# Reading a minibinder interface, one side chain at a time

The target was a DUF4911 domain-containing protein from Caldilineaceae, possibly just one domain of it: MSQGLNCRILVKQHLSDRWAEWFGGLHVQNLPTGEALLFGTVPDHAALYGVLTHMRDLDVQILSVDAIPVDLPEPHADLPAATAGR

The starting design was a 71-residue helical minibinder: SERAFRRALAVYREYRRQGVDSPDGLARAIIRAEYRRAARELSPEEVERNRGLIIRAGRVLFRRARRAVAQ

This is the structural model for those sequences.
């Protein structure tokens, strides 16, 4: 459970949650601007590549992919509280 | 999509047993099954918005089922 990848994948269309099984069970947030953000964890790089392959096979246009090992903070988690503005 | 693959494989085998041998016929059978499943879950408008994805998913499942039977 502490192993795997935290993933955020932005795609150029909305997706119904019925496709979750195809995309590794990632959560889907459909954005008002027409994109969808898929996010959550996958168990390893092979699972991530499987999700990306399914997106390609389904002609879902990928805009960005970010993946960070679960044992590391997400991007921006390291922003120091000490820089809180003074 | 293992559940979707298992369903598609069952459709593939059943249609072959009934005498449908053409790749196009088997693919259409799988696509129709996926379409009927989507129609149980989605409104007609949502089904239309997903039509391209449903067809492409059916083709992916057909190719996988054909590979599984060929082994």
């Amino acid at each position: 459970m502490s192993q795997g990848l935290n993933c955020r994948i932005l795609v150029k269309q909305h997706l119904s949650d019925r496709w979750a099984e195809w995309f590794g069970g990632l959560h889907v947030q459909n954005l008002p601007t027409g994109e969808a953000l898929l996010f959550g964890t996958v168990p390893d790089h092979a699972a991530l590549y499987g999700v990306l392959t399914h997106m390609r096979d389904l002609d879902v246009q990928i805009l960005s992919v970010d993946a960070i090992p679960v044992d590391l903070p997400e991007p921006h988690a390291d922003l120091p509280a000490a820089t809180a503005g003074r | 999509s293992e559940r979707a693959f298992r369903r598609a494989l069952a459709v593939y085998r059943e249609y072959r047993r009934q005498g449908v041998d053409s790749p196009d016929g088997l693919a259409r059978a799988i696509i129709r099954a996926e379409y009927r499943r989507a129609a149980r879950e989605l409104s007609p408008e949502e089904v239309e918005r997903n039509r391209g994805l449903i067809i492409r998913a059916g083709r992916v499942l057909f190719r996988r089922a054909r590979r599984a039977v060929a082994q």

The site centered on the target's helical residues W19, W22 and L58, with R18, E21, D57 and loop residues such as S16 and D59 around them. The binder's helix 3 lay across the hydrophobic center, while the end of helix 2 and the following loop met target R18. All structures and binding effects here were computed, not measured, and may be mistaken.

Each trial mutated the best design so far, which was replaced only when a variant improved on it.

## Helix 2 and the contacts with W22 and R18

The first trial was Y35F, which removed a hydroxyl from a helix 2 residue with no stable target contact. Modeling suggested that the binder retained about the same affinity. F35 also stayed clear of the target, so the hydroxyl probably mattered little to binding. The starting design was kept.

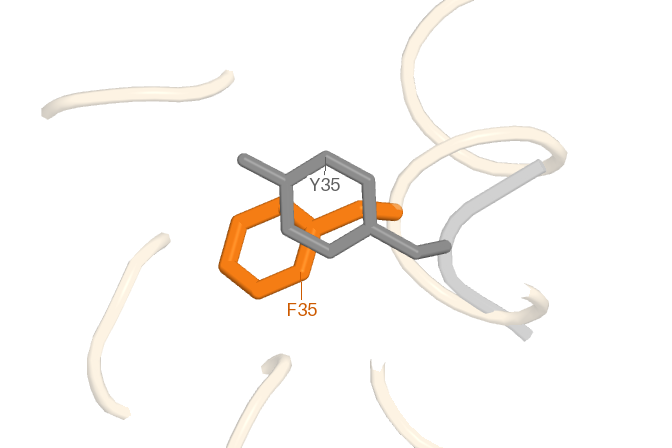
Y35F, with the old side chain in gray and the new one in orange; target residues are blue in these close-ups, though none was near enough to draw here. Only one of the repeated predictions is pictured each time, with dashes for its possible hydrogen bonds; a bond that most other predictions lack is treated as absent in the text.

V60M lengthened a helix 3 side chain that rested against target W22 and D57. Introduced into this binder, it was a predicted setback for binding. The model could no longer place the binder with confidence. Valine is compact and branched, and a long, flexible methionine may have fitted this spot less snugly.

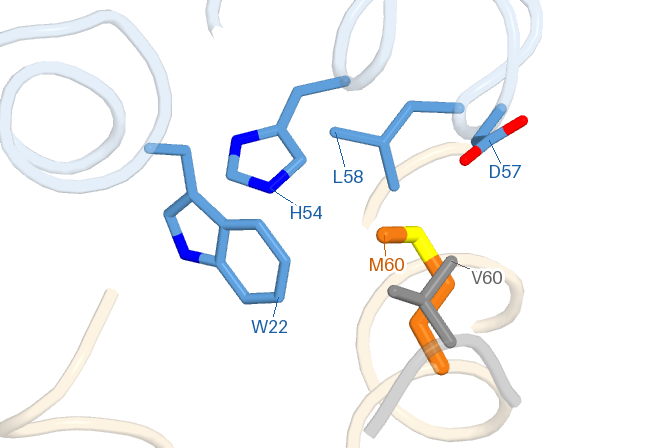
V60M beside target W22, H54, D57 and L58.

L42N changed the loop leucine that leaned on target R18. Per the model, binding moved downward, and no reliable pose emerged. Arginine has a hydrocarbon stem beneath its charged tip, which leucine can plausibly cover better than a shorter, polar asparagine.

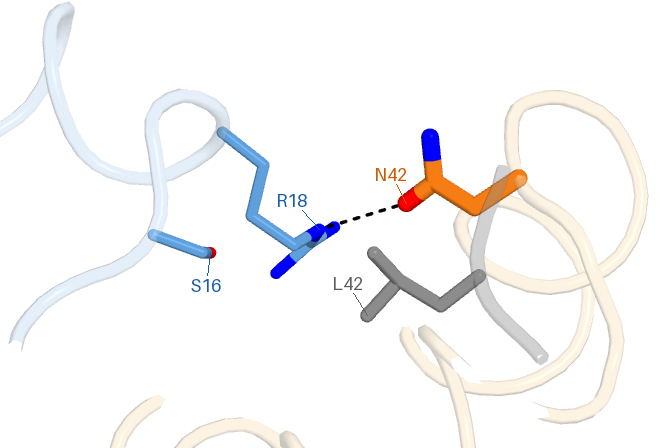
L42N near target S16 and R18.

## Helix 3 and the salt bridge to R18

L53F put an aromatic ring where helix 3 touched target W19 and L58. With it in place, the binder was predicted to underperform the best design so far. Its position on the target became uncertain. Both residues are hydrophobic, so the likely problem was shape: a broad, rigid ring may not fit where leucine did.

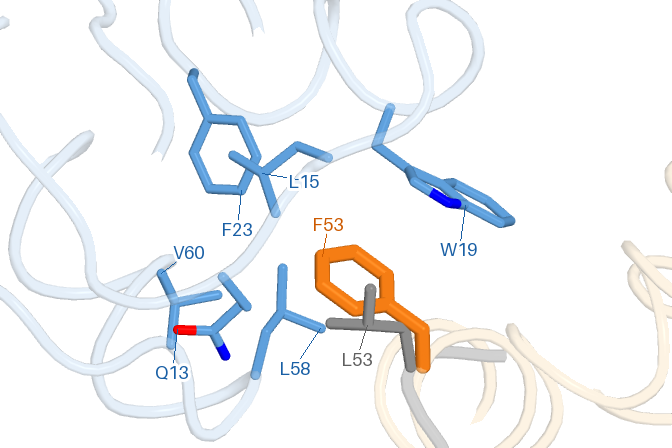
L53F among target Q13, L15, W19, F23, L58 and V60.

The next trial paired E41D+R56Q. On helix 2, E41 formed a salt bridge with target R18; on helix 3, R56 lay against target L58 and D59 and hydrogen-bonded to the L58 backbone. Predicted binding dropped, with no dependable pose to inspect. Both replacements were shorter and may have fallen short of their partners, but their effects could not be separated.

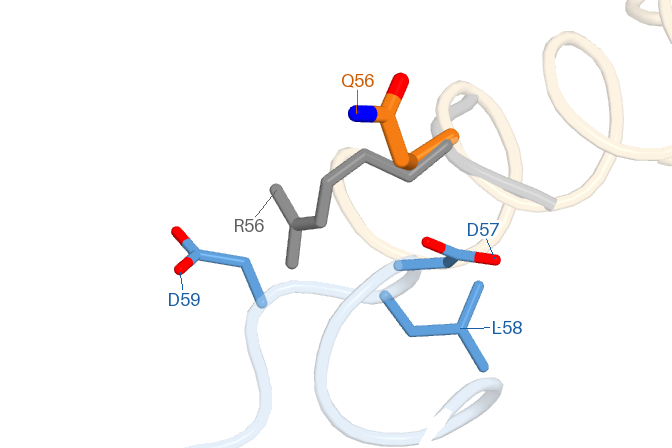
R56Q near target D57, L58 and D59, with the variant overlaid on the earlier design's pose.

E41Q+A57V neutralized the same salt-bridging glutamate and enlarged the helix 3 alanine that sat against target W19 and W22. Modeling suggested that the binder lost affinity, and its placement was unresolved. The missing charge, crowding at the tryptophans, or both could have been responsible.

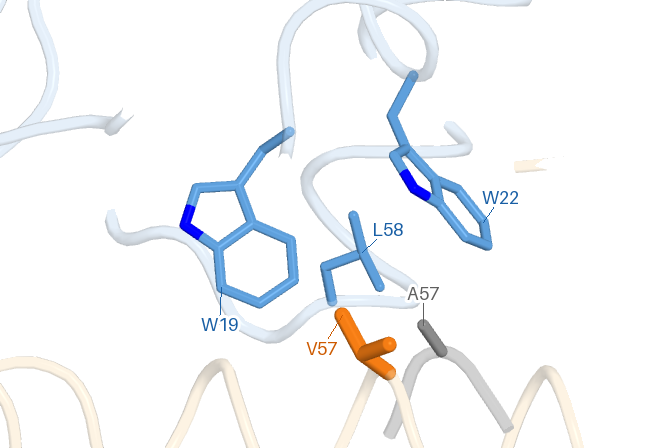
A57V beside target W19, W22 and L58.

## Helices 1 and 2, and the tryptophan contacts

Y15A removed a large ring from helix 1, at a position with no lasting target contact. This was a predicted improvement for binding. A15 did not reach the target either, so the contacts did not explain the gain, though a subtle change in the binder's own packing was possible. Y15A was carried forward into the best design so far.

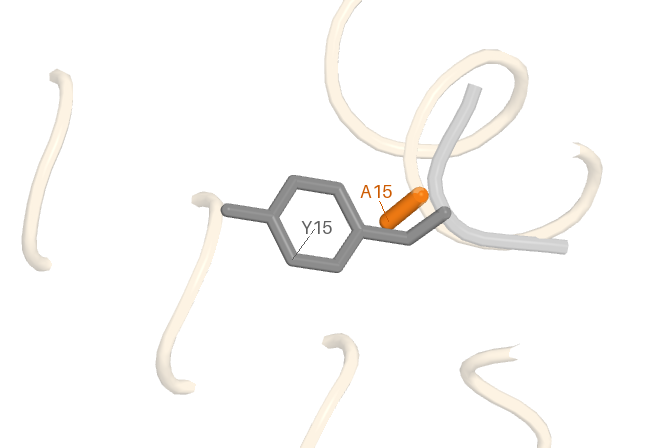
Y15A, with no target residue close enough to be drawn.

N50D+L61Y altered helix 3, where N50 hydrogen-bonded to target W19 and L61 rested on target W22. Per the model, binding moved downward, leaving no trustworthy pose. Aspartate added charge without adding reach, while tyrosine brought bulk and a polar hydroxyl to a hydrophobic contact. Neither could be blamed individually.

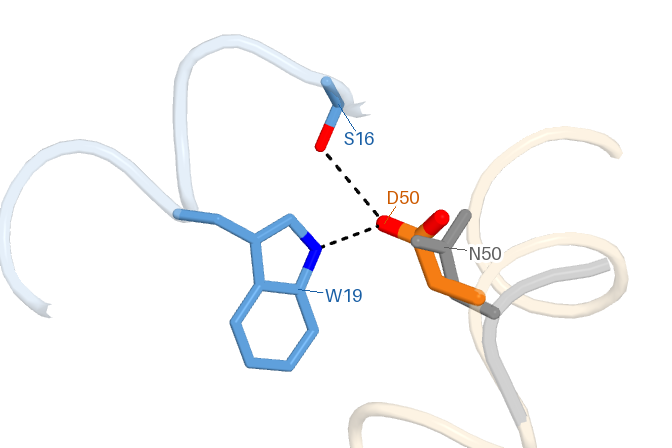
N50D near target S16 and W19.

E34I exchanged a helix 2 glutamate, which had no persistent target contact, for a branched hydrophobic residue. With E34I in place, the binder fell far below the best design so far in predicted binding. It had no well-defined pose, and no lost target contact accounted for that. The glutamate may have helped organize the arginine-rich binder itself.

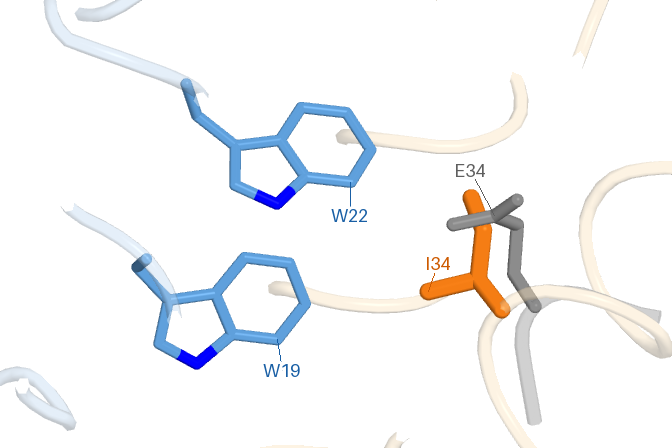
E34I with target W19 and W22.

V60T+L61Q made two helix 3 residues polar. Both had touched target W22, and V60 had also met target D57. Modeled binding dropped sharply, and the binder could not be placed reliably. The new side chains were similar in size to the old ones, which suggested that W22 needed nonpolar cover, although the pair did not reveal which position mattered more.

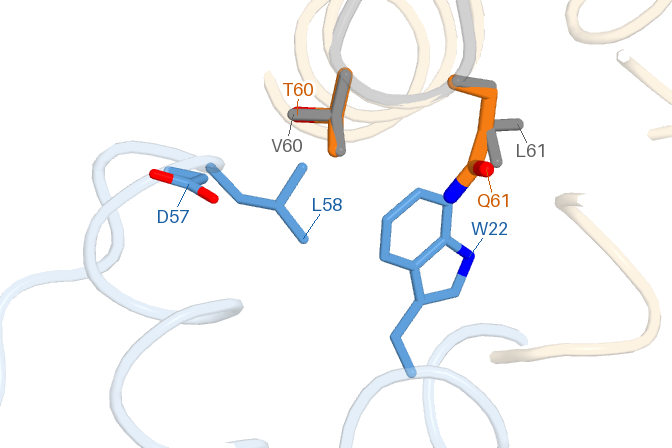
V60T+L61Q near target W22, D57 and L58, overlaid on the earlier design's pose.

## R18 and the patch around D57

A38S+E41R changed two helix 2 residues facing target R18: A38 only grazed it, while E41 supplied the salt bridge. Modeling suggested a large loss of affinity, with no convincing bound arrangement. Replacing an attractive charge with a repulsive one was a likely cause, but the serine could also have contributed.

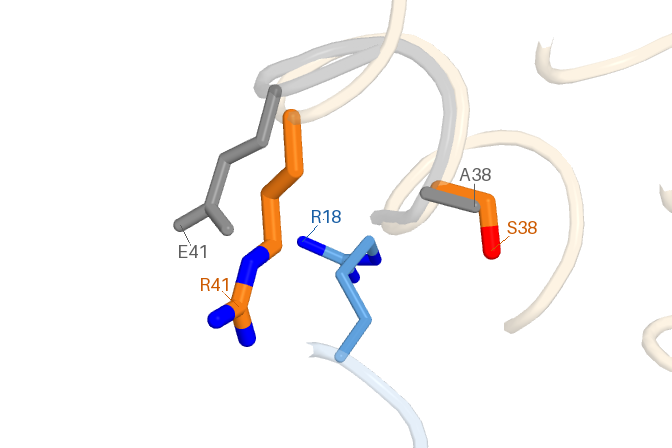
A38S+E41R beside target R18, overlaid on the earlier design's pose.

L42H+R56N replaced the loop leucine against target R18 and the helix 3 arginine lying along target L58 and D59. Together they were a major setback for predicted binding, and the pose was again uncertain. Histidine is more polar than leucine and asparagine much shorter than arginine, so packing may have suffered at either edge of the site.

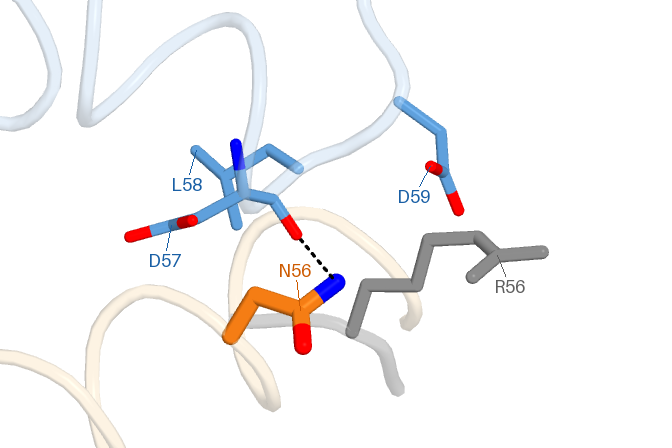
R56N near target D57, L58 and D59.

V60A trimmed the helix 3 valine that touched target W22 and D57. Per the model, binding moved steeply downward, and no clear pose remained. Alanine probably left a gap beside the tryptophan. Since the longer methionine had also fared poorly, this position appeared to need a close match in size and shape.

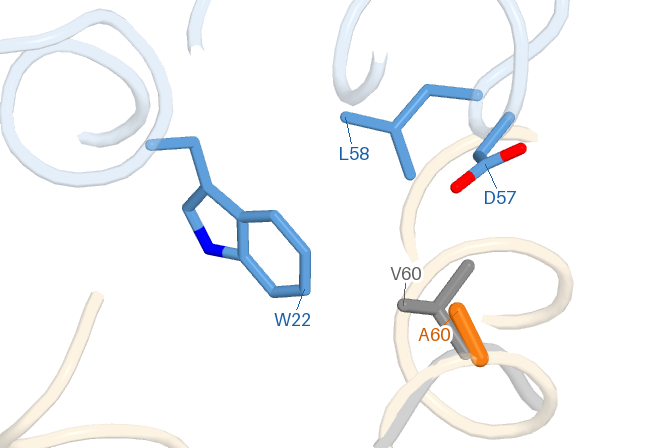
V60A near target W22, D57 and L58, overlaid on the earlier design's pose.

E41K reversed the charge of the helix 2 residue paired with target R18, this time with no accompanying mutation. The variant was predicted to underperform the best design so far, and its docking was doubtful. Lysine cannot form a salt bridge with arginine. Along with the earlier variants carrying aspartate, glutamine or arginine here, this suggested that both glutamate's charge and its reach were useful.

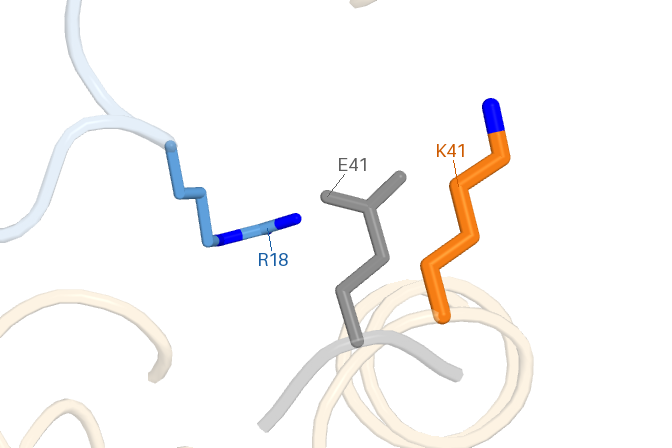
E41K facing target R18.

## S16 and the surroundings of R18

N50E placed a longer, acidic side chain at the helix 3 position that hydrogen-bonded to target W19. Predicted binding rose substantially. E50 kept a hydrogen bond to W19, added hydrogen bonds to the side chain and backbone of target S16, and packed against both residues.

Glutamate's extra carbon probably let its carboxylate, a good hydrogen-bond acceptor, reach the target loop. The shorter aspartate had brought no gain, although L61Y clouded that comparison. N50E joined Y15A in the best design so far.

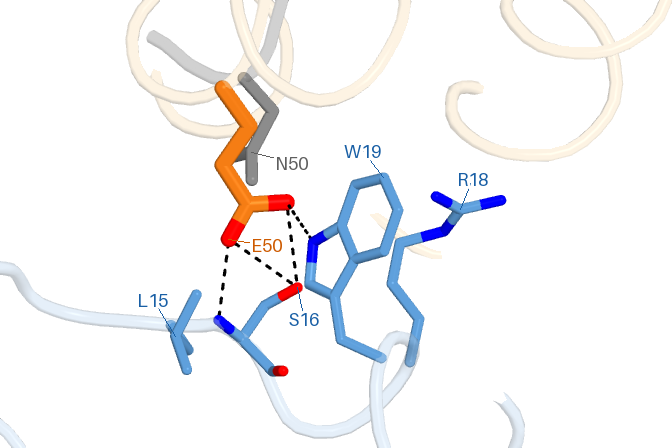
N50E among target L15, S16, R18 and W19.

A33S+R37Q changed helix 2, where A33 had no regular target contact and R37 held a positive charge close to target R18. Modeling suggested that the binder gained affinity. S33 remained out of contact, and Q37 just brushed R18. Relief of charge repulsion was a plausible reason, but neither mutation was tested alone, and binder R7 now sat near R18 with a positive charge of its own. Both mutations were carried forward.

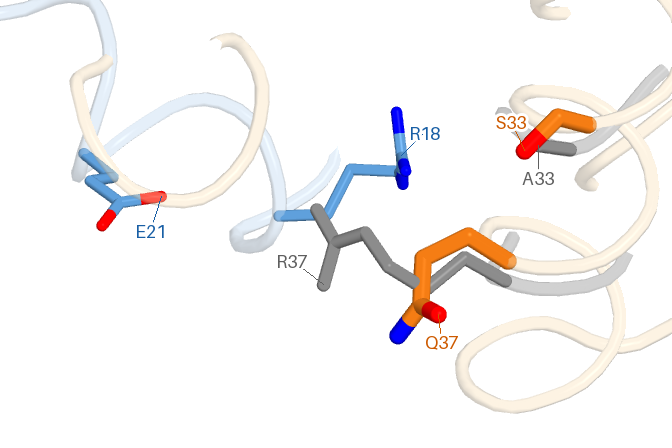
A33S+R37Q with target R18 and E21.

## The hydrophobic center and the E21 edge

L42A+A57L shrank the loop residue resting on target R18 and enlarged the helix 3 residue against target W19 and W22. The pair was a large setback for predicted binding.

L57 kept both tryptophan contacts and added target L58, binder E50 gained a salt bridge to R18, and binder R7 no longer sat near that arginine. However, A42 only skimmed R18, binder A38 lost its packing against R18, and binder V60 lost its packing against W22. The larger leucine may have propped the interface apart, or the smaller alanine may have loosened its edge. The new contacts apparently did not compensate.

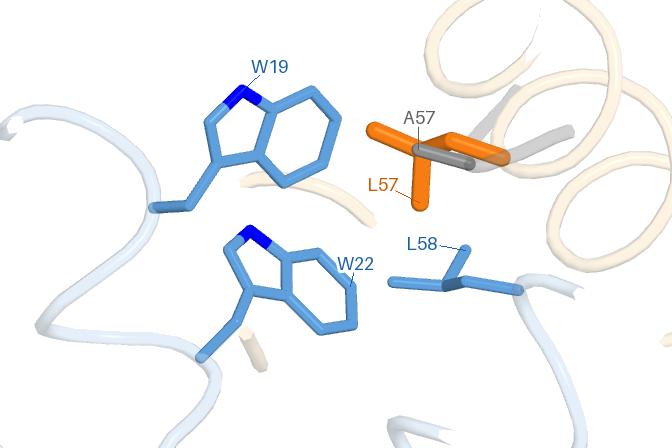
A57L beside target W19, W22 and L58.

R3K swapped one positive residue for another on helix 1, where R3 lightly touched target E21. Per the model, binding moved neither up nor down to any real extent. K3 made similarly slight contact, probably because either side chain could serve at this peripheral spot. The mutation was not kept.

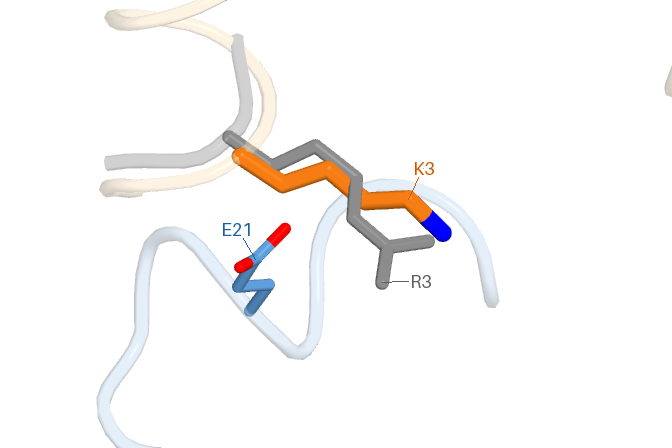
R3K near target E21.

## The assembled interface

The best design overall carried Y15A+A33S+R37Q+N50E. It was predicted to bind far better than the start, with a confidently modeled interface.

Its sequence was: SERAFRRALAVYREARRQGVDSPDGLARAIIRSEYRQAARELSPEEVERERGLIIRAGRVLFRRARRAVAQ

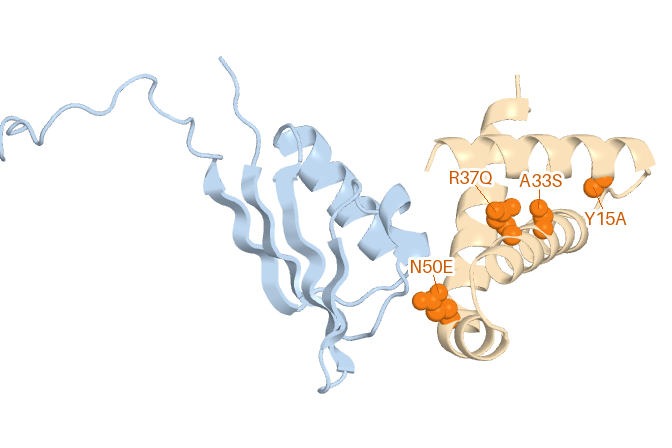
The final complex, with the target in pale blue, the binder in pale orange and the side chains that differ from the start as orange spheres.

## What this target wants from a binder

The predictions favored closely fitted nonpolar side chains over target W19, W22 and L58, supplied by binder L53, I54, A57, V60 and L61. Larger residues at 53 or 60 and a smaller one at 60 were disfavored. So were paired mutations that enlarged 57 or made 60 and 61 polar. I54 was never varied.

Around target R18, the predictions favored glutamate at binder position 41 for the salt bridge and leucine at 42 for packing, with A38 alongside. Positive charge at 41 was disfavored, and the neutral Q37 belonged to a beneficial pair. At position 50, they strongly favored a glutamate long enough to hydrogen-bond to both target S16 and W19.

At the edges, binder R56 met target L58 and D59, and both variants that shortened it lost predicted affinity, each with a second mutation present. Binder S1, never varied, touched target E21 and W22. Away from direct contact, the predictions favored alanine at 15 and keeping glutamate at 34 over isoleucine, so even positions that did not touch the target deserved care.